# Antibody design against a Nonomuraea excisionase family protein

A loop arginine, able both to form salt bridges and to pack along its long side chain, marked this site on an excisionase family DNA binding protein from Nonomuraea. The binder was an antibody Fv. All structures and binding effects here were computed, not measured, and may be mistaken.

Target sequence: MTIEKLGDKLFATVPEVSRILRADERTIRKAIGEGQIPATKVGAIHRVPVAWLRGQALLNAPDIEVEVISSAA

Starting design: VH: QVQLVQSGAEVKKPGASVKVSCKASGYNFNRYDISWVRQAPGQGIEWMGWINPLLRLANYAQKVQGRVTMTTDRSTSTAYMDLRSLRSDDTAVYYCARGPTGLFPVPPDEWSMDVWGQGTTVTVSS VL: DVVMTQSPLSLPVTLGQPASISCRSSQSLVDDDGDTYLNWFQQRPGQSPRRLIYKASNRSSGVPDRFSGSGSGTDFTLKISRVEAEDVGFYYCMQDYGIGLTFGGGTKVEIK

The two are predicted to dock like this:
């Protein structure tokens, strides 16, 4: 599964993150508990921000300094 | 050119540890996972796990869970596989190979272990 | 875990004749977009494996057109239309659909 398959979703579930990052759900939950992967909790279910997942690609784009502001003309 | 170059052969005694390195060049190290596999003499290929260099998130095969740690050094584009509590049945050639990731689009012909290291022979004998 | 079953284990073949290797998976390797996560590797004696086929039927760069892959779902085939001396070695299928990778047990191709 690739991150593009999340479409316009604001949050991803642990199973979805597991398929995207190719790590088992136990590993993903451990990373959430350790703060490596951000999540909010709604009841017993973790919600991982899709914006954070997409933002990981921007950390490896050396020419990008300010993305939110620089899109204006 | 894309290359994975591994560290040299190791001879170990049972109970010791071994750490194999895999240095990547010619591509963006953070955009691909690194898989580790092994092949015992005269046997097939066994997957050991992979690591995402960007998040340093590793997934291990159940058979080696608890005895293996996979790490990366992004500044040197190097992946490491540390196998502890060695047994004689850990004798094998160990390979690294780059693999697909779900975080970045990759060209179709770069999926699924398109580039392999040369292999590292680890011999465990008493 | 996805189990990959490969046959035959040994395949003696006459030079210039076709060879066919079968691989079966314990579950479908096709995703929602129709991509098939099945790969074939060649390992010549004393060498690292090299990828021959990706996504079931696509030849890797530099792989001769006598190699072809086919199949869908759970049943896959690698064919060598005319075996040459350089084709001696082991052949492995591999799935990368799941979280973990799984290889078939291998097929030894040798000239009789």

Numbering runs sequentially along each chain. Binder residues are labelled VH or VL, and unlabelled residues, such as that arginine, Arg22, belong to the target.

## VH Glu50, Glu100 and Met102

With glutamate in place of VH Trp50 and VH Pro100, and methionine in place of VH Gly102, predicted engagement was impaired. No reliable pose emerged. In CDR-H3, the glycine's backbone had hydrogen-bonded to Ile3 and Ile20, so a side chain there may have crowded the fit, though no mutation was isolated.

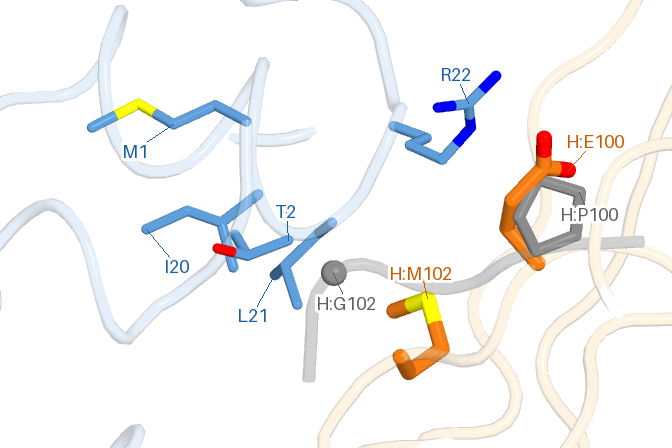
VH Met102 and Glu100 overlaid on the earlier pose near Ile20, Leu21 and Arg22, with old side chains gray, new ones orange and target residues blue. Here and below, any dashes link polar atoms that lie close in one sampled model; some don't hold up in repeat predictions, and the text doesn't count them.

## VH Gln50

With glutamine in place of VH Trp50, the binder was predicted to outrank the starting design, and it became the current lead. This CDR-H2 position still packed against Arg22 and hydrogen-bonded to its backbone, while VH Pro100 and VL Ile99 gained contacts there. The slimmer side chain perhaps let neighbouring loops close in.

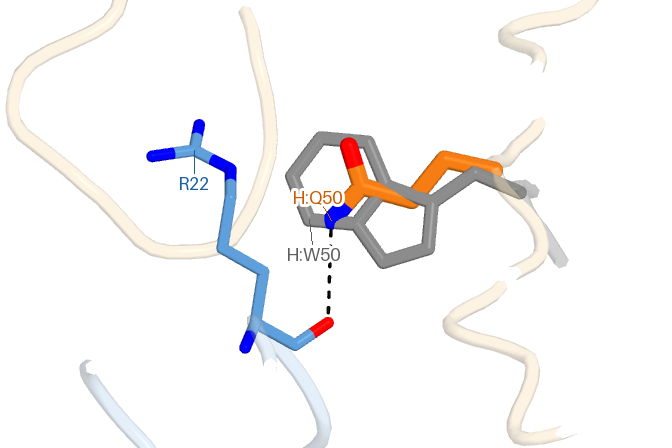
Glutamine in place of VH Trp50, beside Arg22.

## VL Glu33

The variant with glutamate in place of VL Asp33, modelled on the target, seemed no different as a binder and was not kept. A CDR-L1 salt bridge to Lys5 faded to a glancing contact, suggesting that the bridge contributed little.

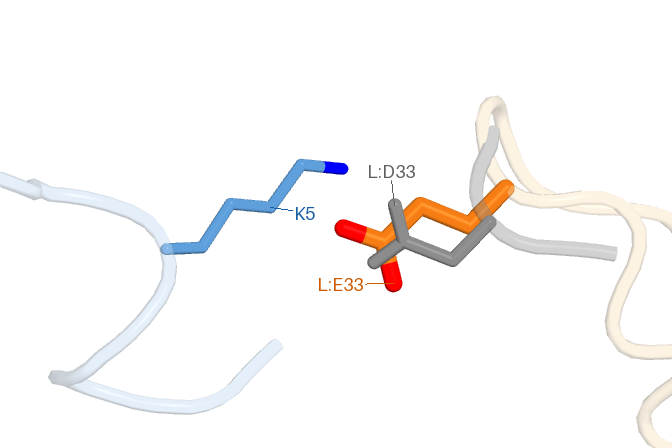
Glutamate in place of VL Asp33, beside Lys5.

## VH Asn55 and Val105

Asparagine in place of VH Leu55, with valine in place of VH Pro105, was expected to impair engagement. The model found no dependable pose. The leucine had lain against Leu21 and Trp52, a greasy surface probably unsuited to an amide. The proline had only grazed Glu4, but may have shaped CDR-H3.

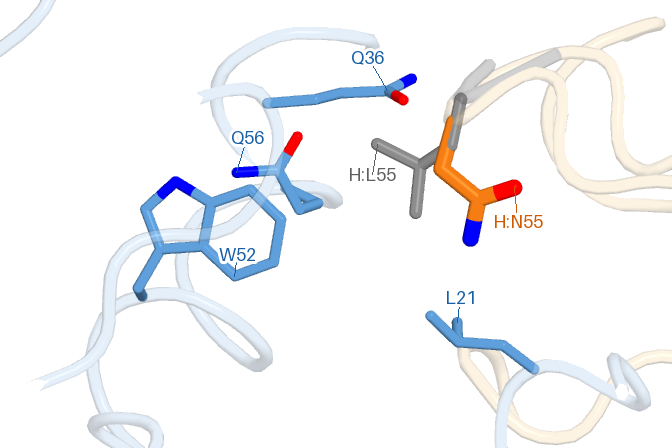
VH Asn55 overlaid on the earlier pose near Leu21, Gln36 and Trp52.

## VH Leu101 and VL Glu96

With leucine in place of VH Thr101 and glutamate in place of VL Asp96, the binder ranked above the current lead in predicted binding and replaced it. The leucine packed on Arg22, which threonine had only brushed. In CDR-L3, the longer acid traded a backbone hydrogen bond for a salt bridge to Arg22, and VH Asp33 gained one too. Enclosing the arginine plausibly helped, but neither mutation was tested alone.

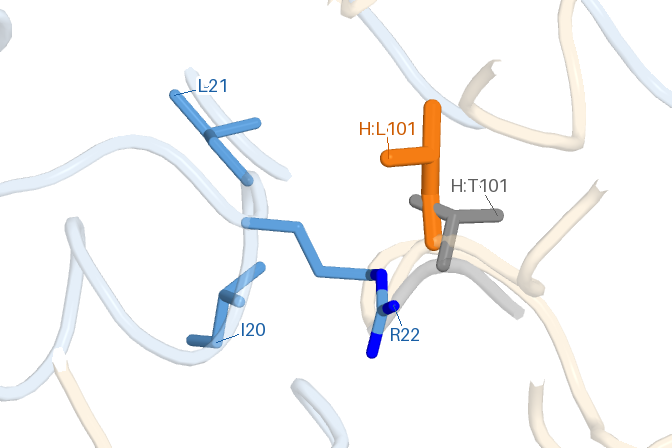
Leucine in place of VH Thr101, near Ile20, Leu21 and Arg22.

## VH Tyr59

The variant with tyrosine in place of VH Asn59 was a seemingly weaker binder in the model. The ring still touched Asp24, but the hydrogen bond to that residue's backbone and the packing on Ala23 disappeared. A small amide apparently fitted this target loop better.

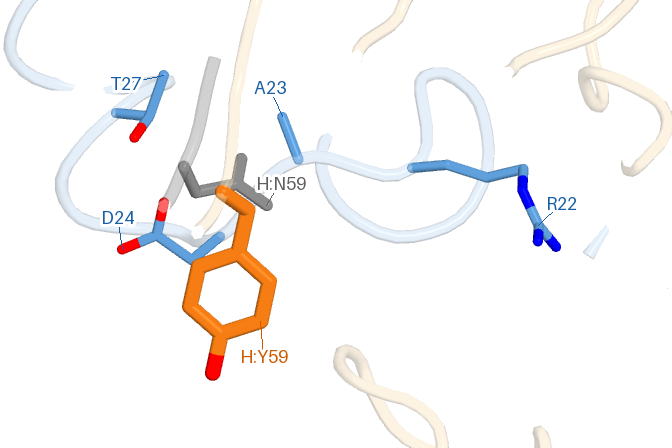
Tyrosine in place of VH Asn59, near Ala23, Asp24 and Thr27.

## VH Trp50

Restoring tryptophan in place of VH Gln50 impaired predicted engagement. The ring packed on Arg22 and bonded to its backbone, where glutamine had by now kept only a marginal contact, but VH Ser112 lost its hydrogen bond to Arg22. As before, bulk here may have hindered the surrounding loops.

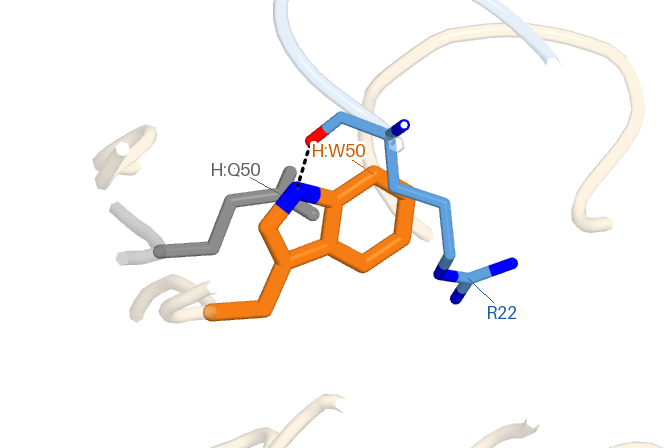
Tryptophan in place of VH Gln50, beside Arg22.

## VL Glu33

With glutamate in place of VL Asp33 in this newer background, predicted binding ranked alongside the current lead, which stayed. Packing on Lys5 survived without the salt bridge, again suggesting a dispensable charge pair.

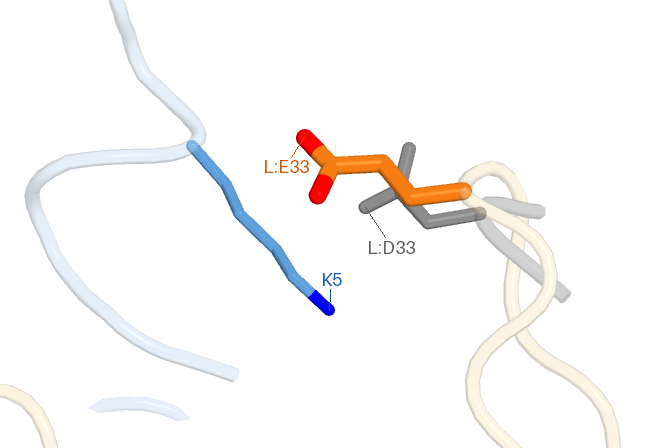
Glutamate in place of VL Asp33, next to Lys5.

## VH Leu100, VH Leu104 and VL Ser33

The variant with leucine in place of VH Pro100 and VH Phe104, and serine in place of VL Asp33, was modelled as a weaker binder. VH Leu104 touched Ala57 but no longer Asn60, the serine exchanged the Lys5 salt bridge for a hydrogen bond, and VH Leu100 only skimmed Arg22, as proline had. Losing the ring's reach was one possible cause.

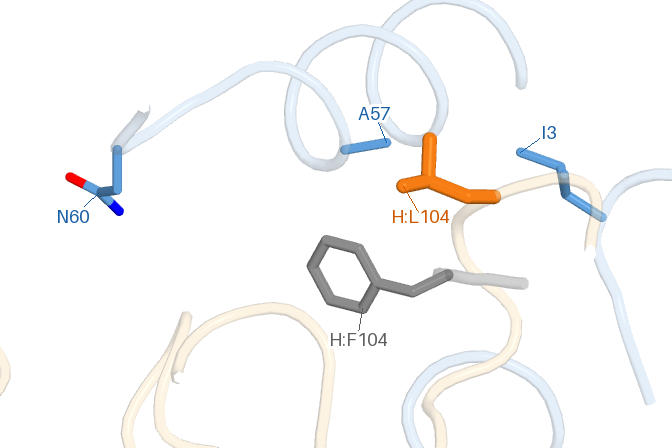
Leucine in place of VH Phe104, near Ile3, Ala57 and Asn60.

## VH Val33, Val55 and Thr101

With valine in place of VH Asp33 and VH Leu55, and threonine in place of VH Leu101, engagement was predicted to be preserved, and the current lead stood. In CDR-H1, VH Val33 packed on Arg22 without a salt bridge, and the threonine packed there too. VH Val55 kept Leu21 but lost a backbone hydrogen bond to Gln36. Compact side chains apparently sufficed.

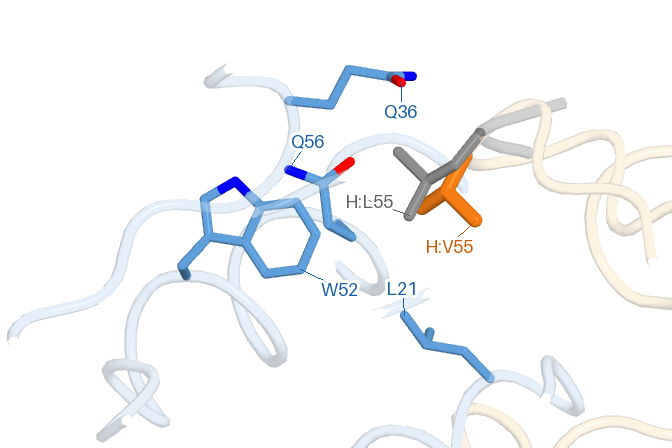
Valine in place of VH Leu55, near Leu21, Gln36 and Trp52.

## VH Gly31

With glycine in place of VH Arg31, the binder was expected to rank level with the current lead, so arginine stayed. It had scarcely reached Asn60 and Pro62, so presumably little was lost when glycine made no lasting contact.

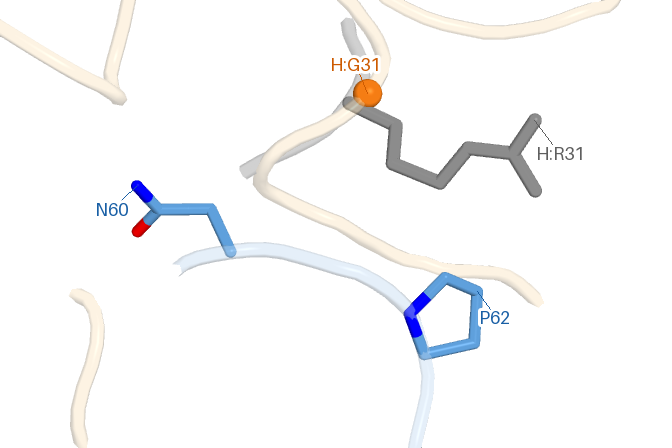
Glycine in place of VH Arg31, near Asn60 and Pro62.

## VH Thr101 and Met103

The variant with threonine in place of VH Leu101 and methionine in place of VH Leu103 seemed a weaker binder when modelled. Methionine added Ile3 and Ala57 to leucine's contacts with Ile20, Leu21 and Leu53. However, threonine loosened from Arg22, VH Asp33 stopped packing there, and VH Asn52 lost its bond to the Leu21 backbone. Those losses may have outweighed the gain.

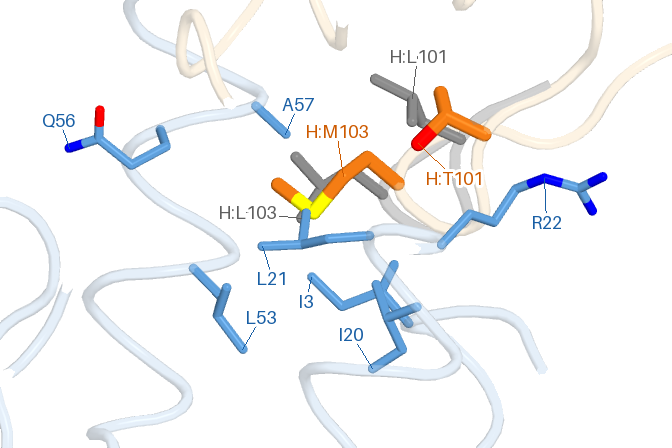
VH Met103 and Thr101 among Ile3, Ile20, Leu21, Arg22, Leu53 and Ala57.

## VH Val33, VH Met103 and VL Pro100

Valine in place of VH Asp33, methionine in place of VH Leu103 and proline in place of VL Gly100 enhanced predicted engagement, and all three entered the current lead. Valine kept the Arg22 packing without the salt bridge, while flexible methionine extended across the hydrophobic patch to Gln56 and Ala57. Like the glycine, proline made no stable contact, though it may have stiffened CDR-L3. The credit could not be divided.

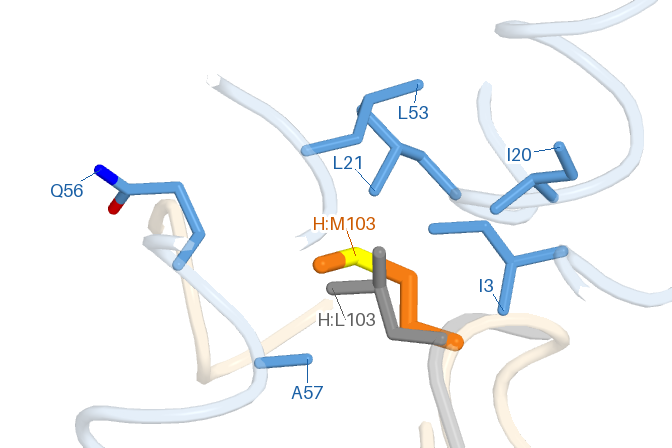
Methionine in place of VH Leu103, among Ile20, Leu21, Leu53, Gln56 and Ala57.

## VH Tyr58, VH Glu100 and VL Tyr96

With tyrosine in place of VH Ala58 and VL Glu96, and glutamate in place of VH Pro100, predicted binding fell below the current lead. Arg22 lost its salt bridge to VL Glu96 and its hydrogen bond to the VH Pro100 backbone, probably the main costs. VH Tyr58 merely brushed Thr27, as alanine had.

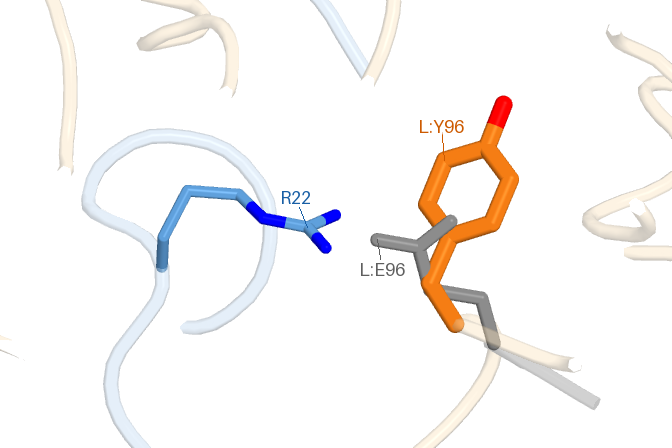
Tyrosine in place of VL Glu96, beside Arg22.

## VH Val55 and VL Glu33

The modelled variant with valine in place of VH Leu55 and glutamate in place of VL Asp33 seemed no different as a binder and was set aside. Valine held Leu21 and exchanged Trp52 for Gln56, while either acid packed on Lys5. New contacts at Asn60 and Ala61 perhaps balanced the loss of VH Met103 packing on Gln56 and Ala57.

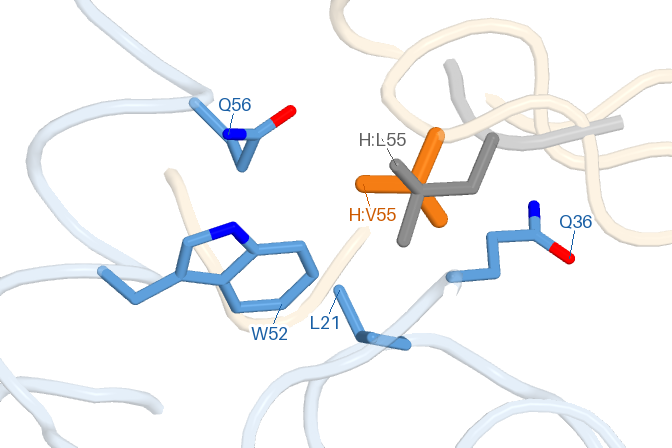
Valine in place of VH Leu55, near Leu21, Trp52 and Gln56.

## VH Gly112

With glycine in place of VH Ser112, predicted engagement was preserved and the current lead was unchanged. Neither residue held a steady contact from this CDR-H3 position, and new VL Asp31 contacts with Met1 apparently mattered little.

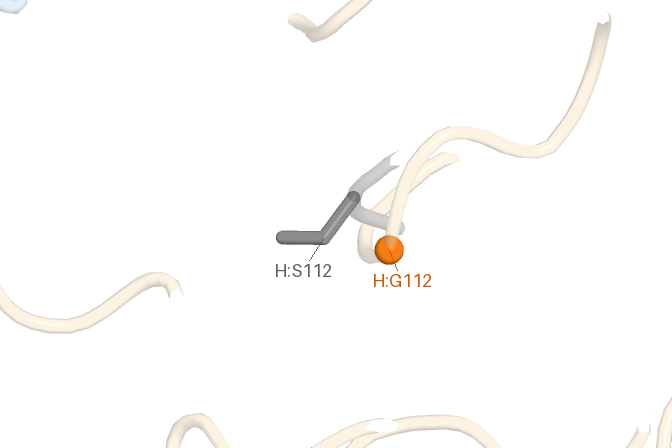
Glycine in place of VH Ser112, with no target residue close enough to draw.

## VH Val55, Thr101 and Gly112

With valine in place of VH Leu55, threonine in place of VH Leu101 and glycine in place of VH Ser112, the binder was predicted to rank above the current lead and succeeded it. Valine packed on Leu21, Trp52 and Gln56 but lost the Gln36 bond, threonine kept Arg22 but released Leu21, and glycine stayed off the target. VH Arg31 gained a salt bridge to Asp63. Each mutation had appeared earlier without improvement, so together they may have allowed a subtly different fit.

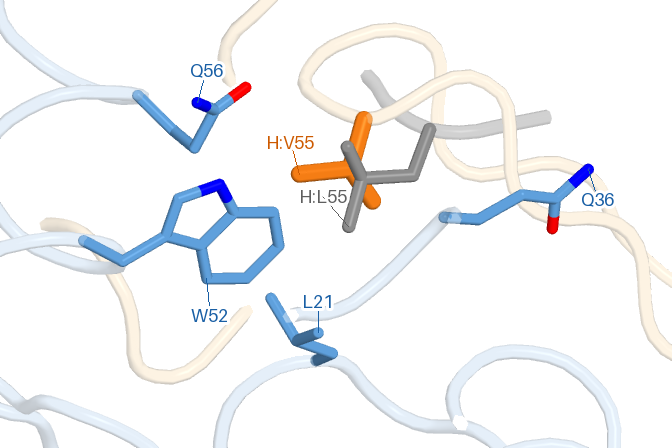
Valine in place of VH Leu55, among Leu21, Gln36, Trp52 and Gln56.

## What the target wanted

That last design was the best overall, with a confidently modelled interface and far better predicted binding than the start. It carried VH Val33, Gln50, Val55, Met103 and Gly112, plus VL Glu96 and Pro100, with VH Thr101 restored.

Final design: VH: QVQLVQSGAEVKKPGASVKVSCKASGYNFNRYVISWVRQAPGQGIEWMGQINPLVRLANYAQKVQGRVTMTTDRSTSTAYMDLRSLRSDDTAVYYCARGPTGMFPVPPDEWGMDVWGQGTTVTVSS VL: DVVMTQSPLSLPVTLGQPASISCRSSQSLVDDDGDTYLNWFQQRPGQSPRRLIYKASNRSSGVPDRFSGSGSGTDFTLKISRVEAEDVGFYYCMQEYGIPLTFGGGTKVEIK

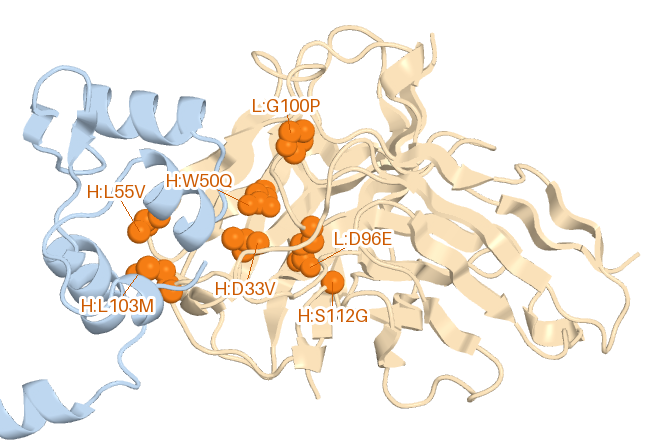
The final complex, target pale blue and binder pale orange, with side chains differing from the start as orange spheres.

The predictions favored surrounding Arg22 with a salt bridge from VL Glu96, backbone hydrogen bonds involving VH Gln50 and Pro100, and packing from VH Thr101 and VL Ile99. The helical patch around Ile20, Leu21, Trp52, Leu53 and Ala57 suited nonpolar side chains, namely VH Leu54, Val55, Met103 and Phe104, with VH Gly102 pairing backbone to backbone alongside. At the edges, VH Asn59 bonded to Asp24 and Thr27, and VH Arg31 paired with Asp63, while the Lys5 salt bridge appeared optional.

The predictions argued against large aromatics at VH positions 50 and 59. Less certainly, since these came only in combinations, they disfavored a polar residue at VH 55, a smaller one at VH 104, and replacing VH Pro100, VH Gly102 or VL Glu96.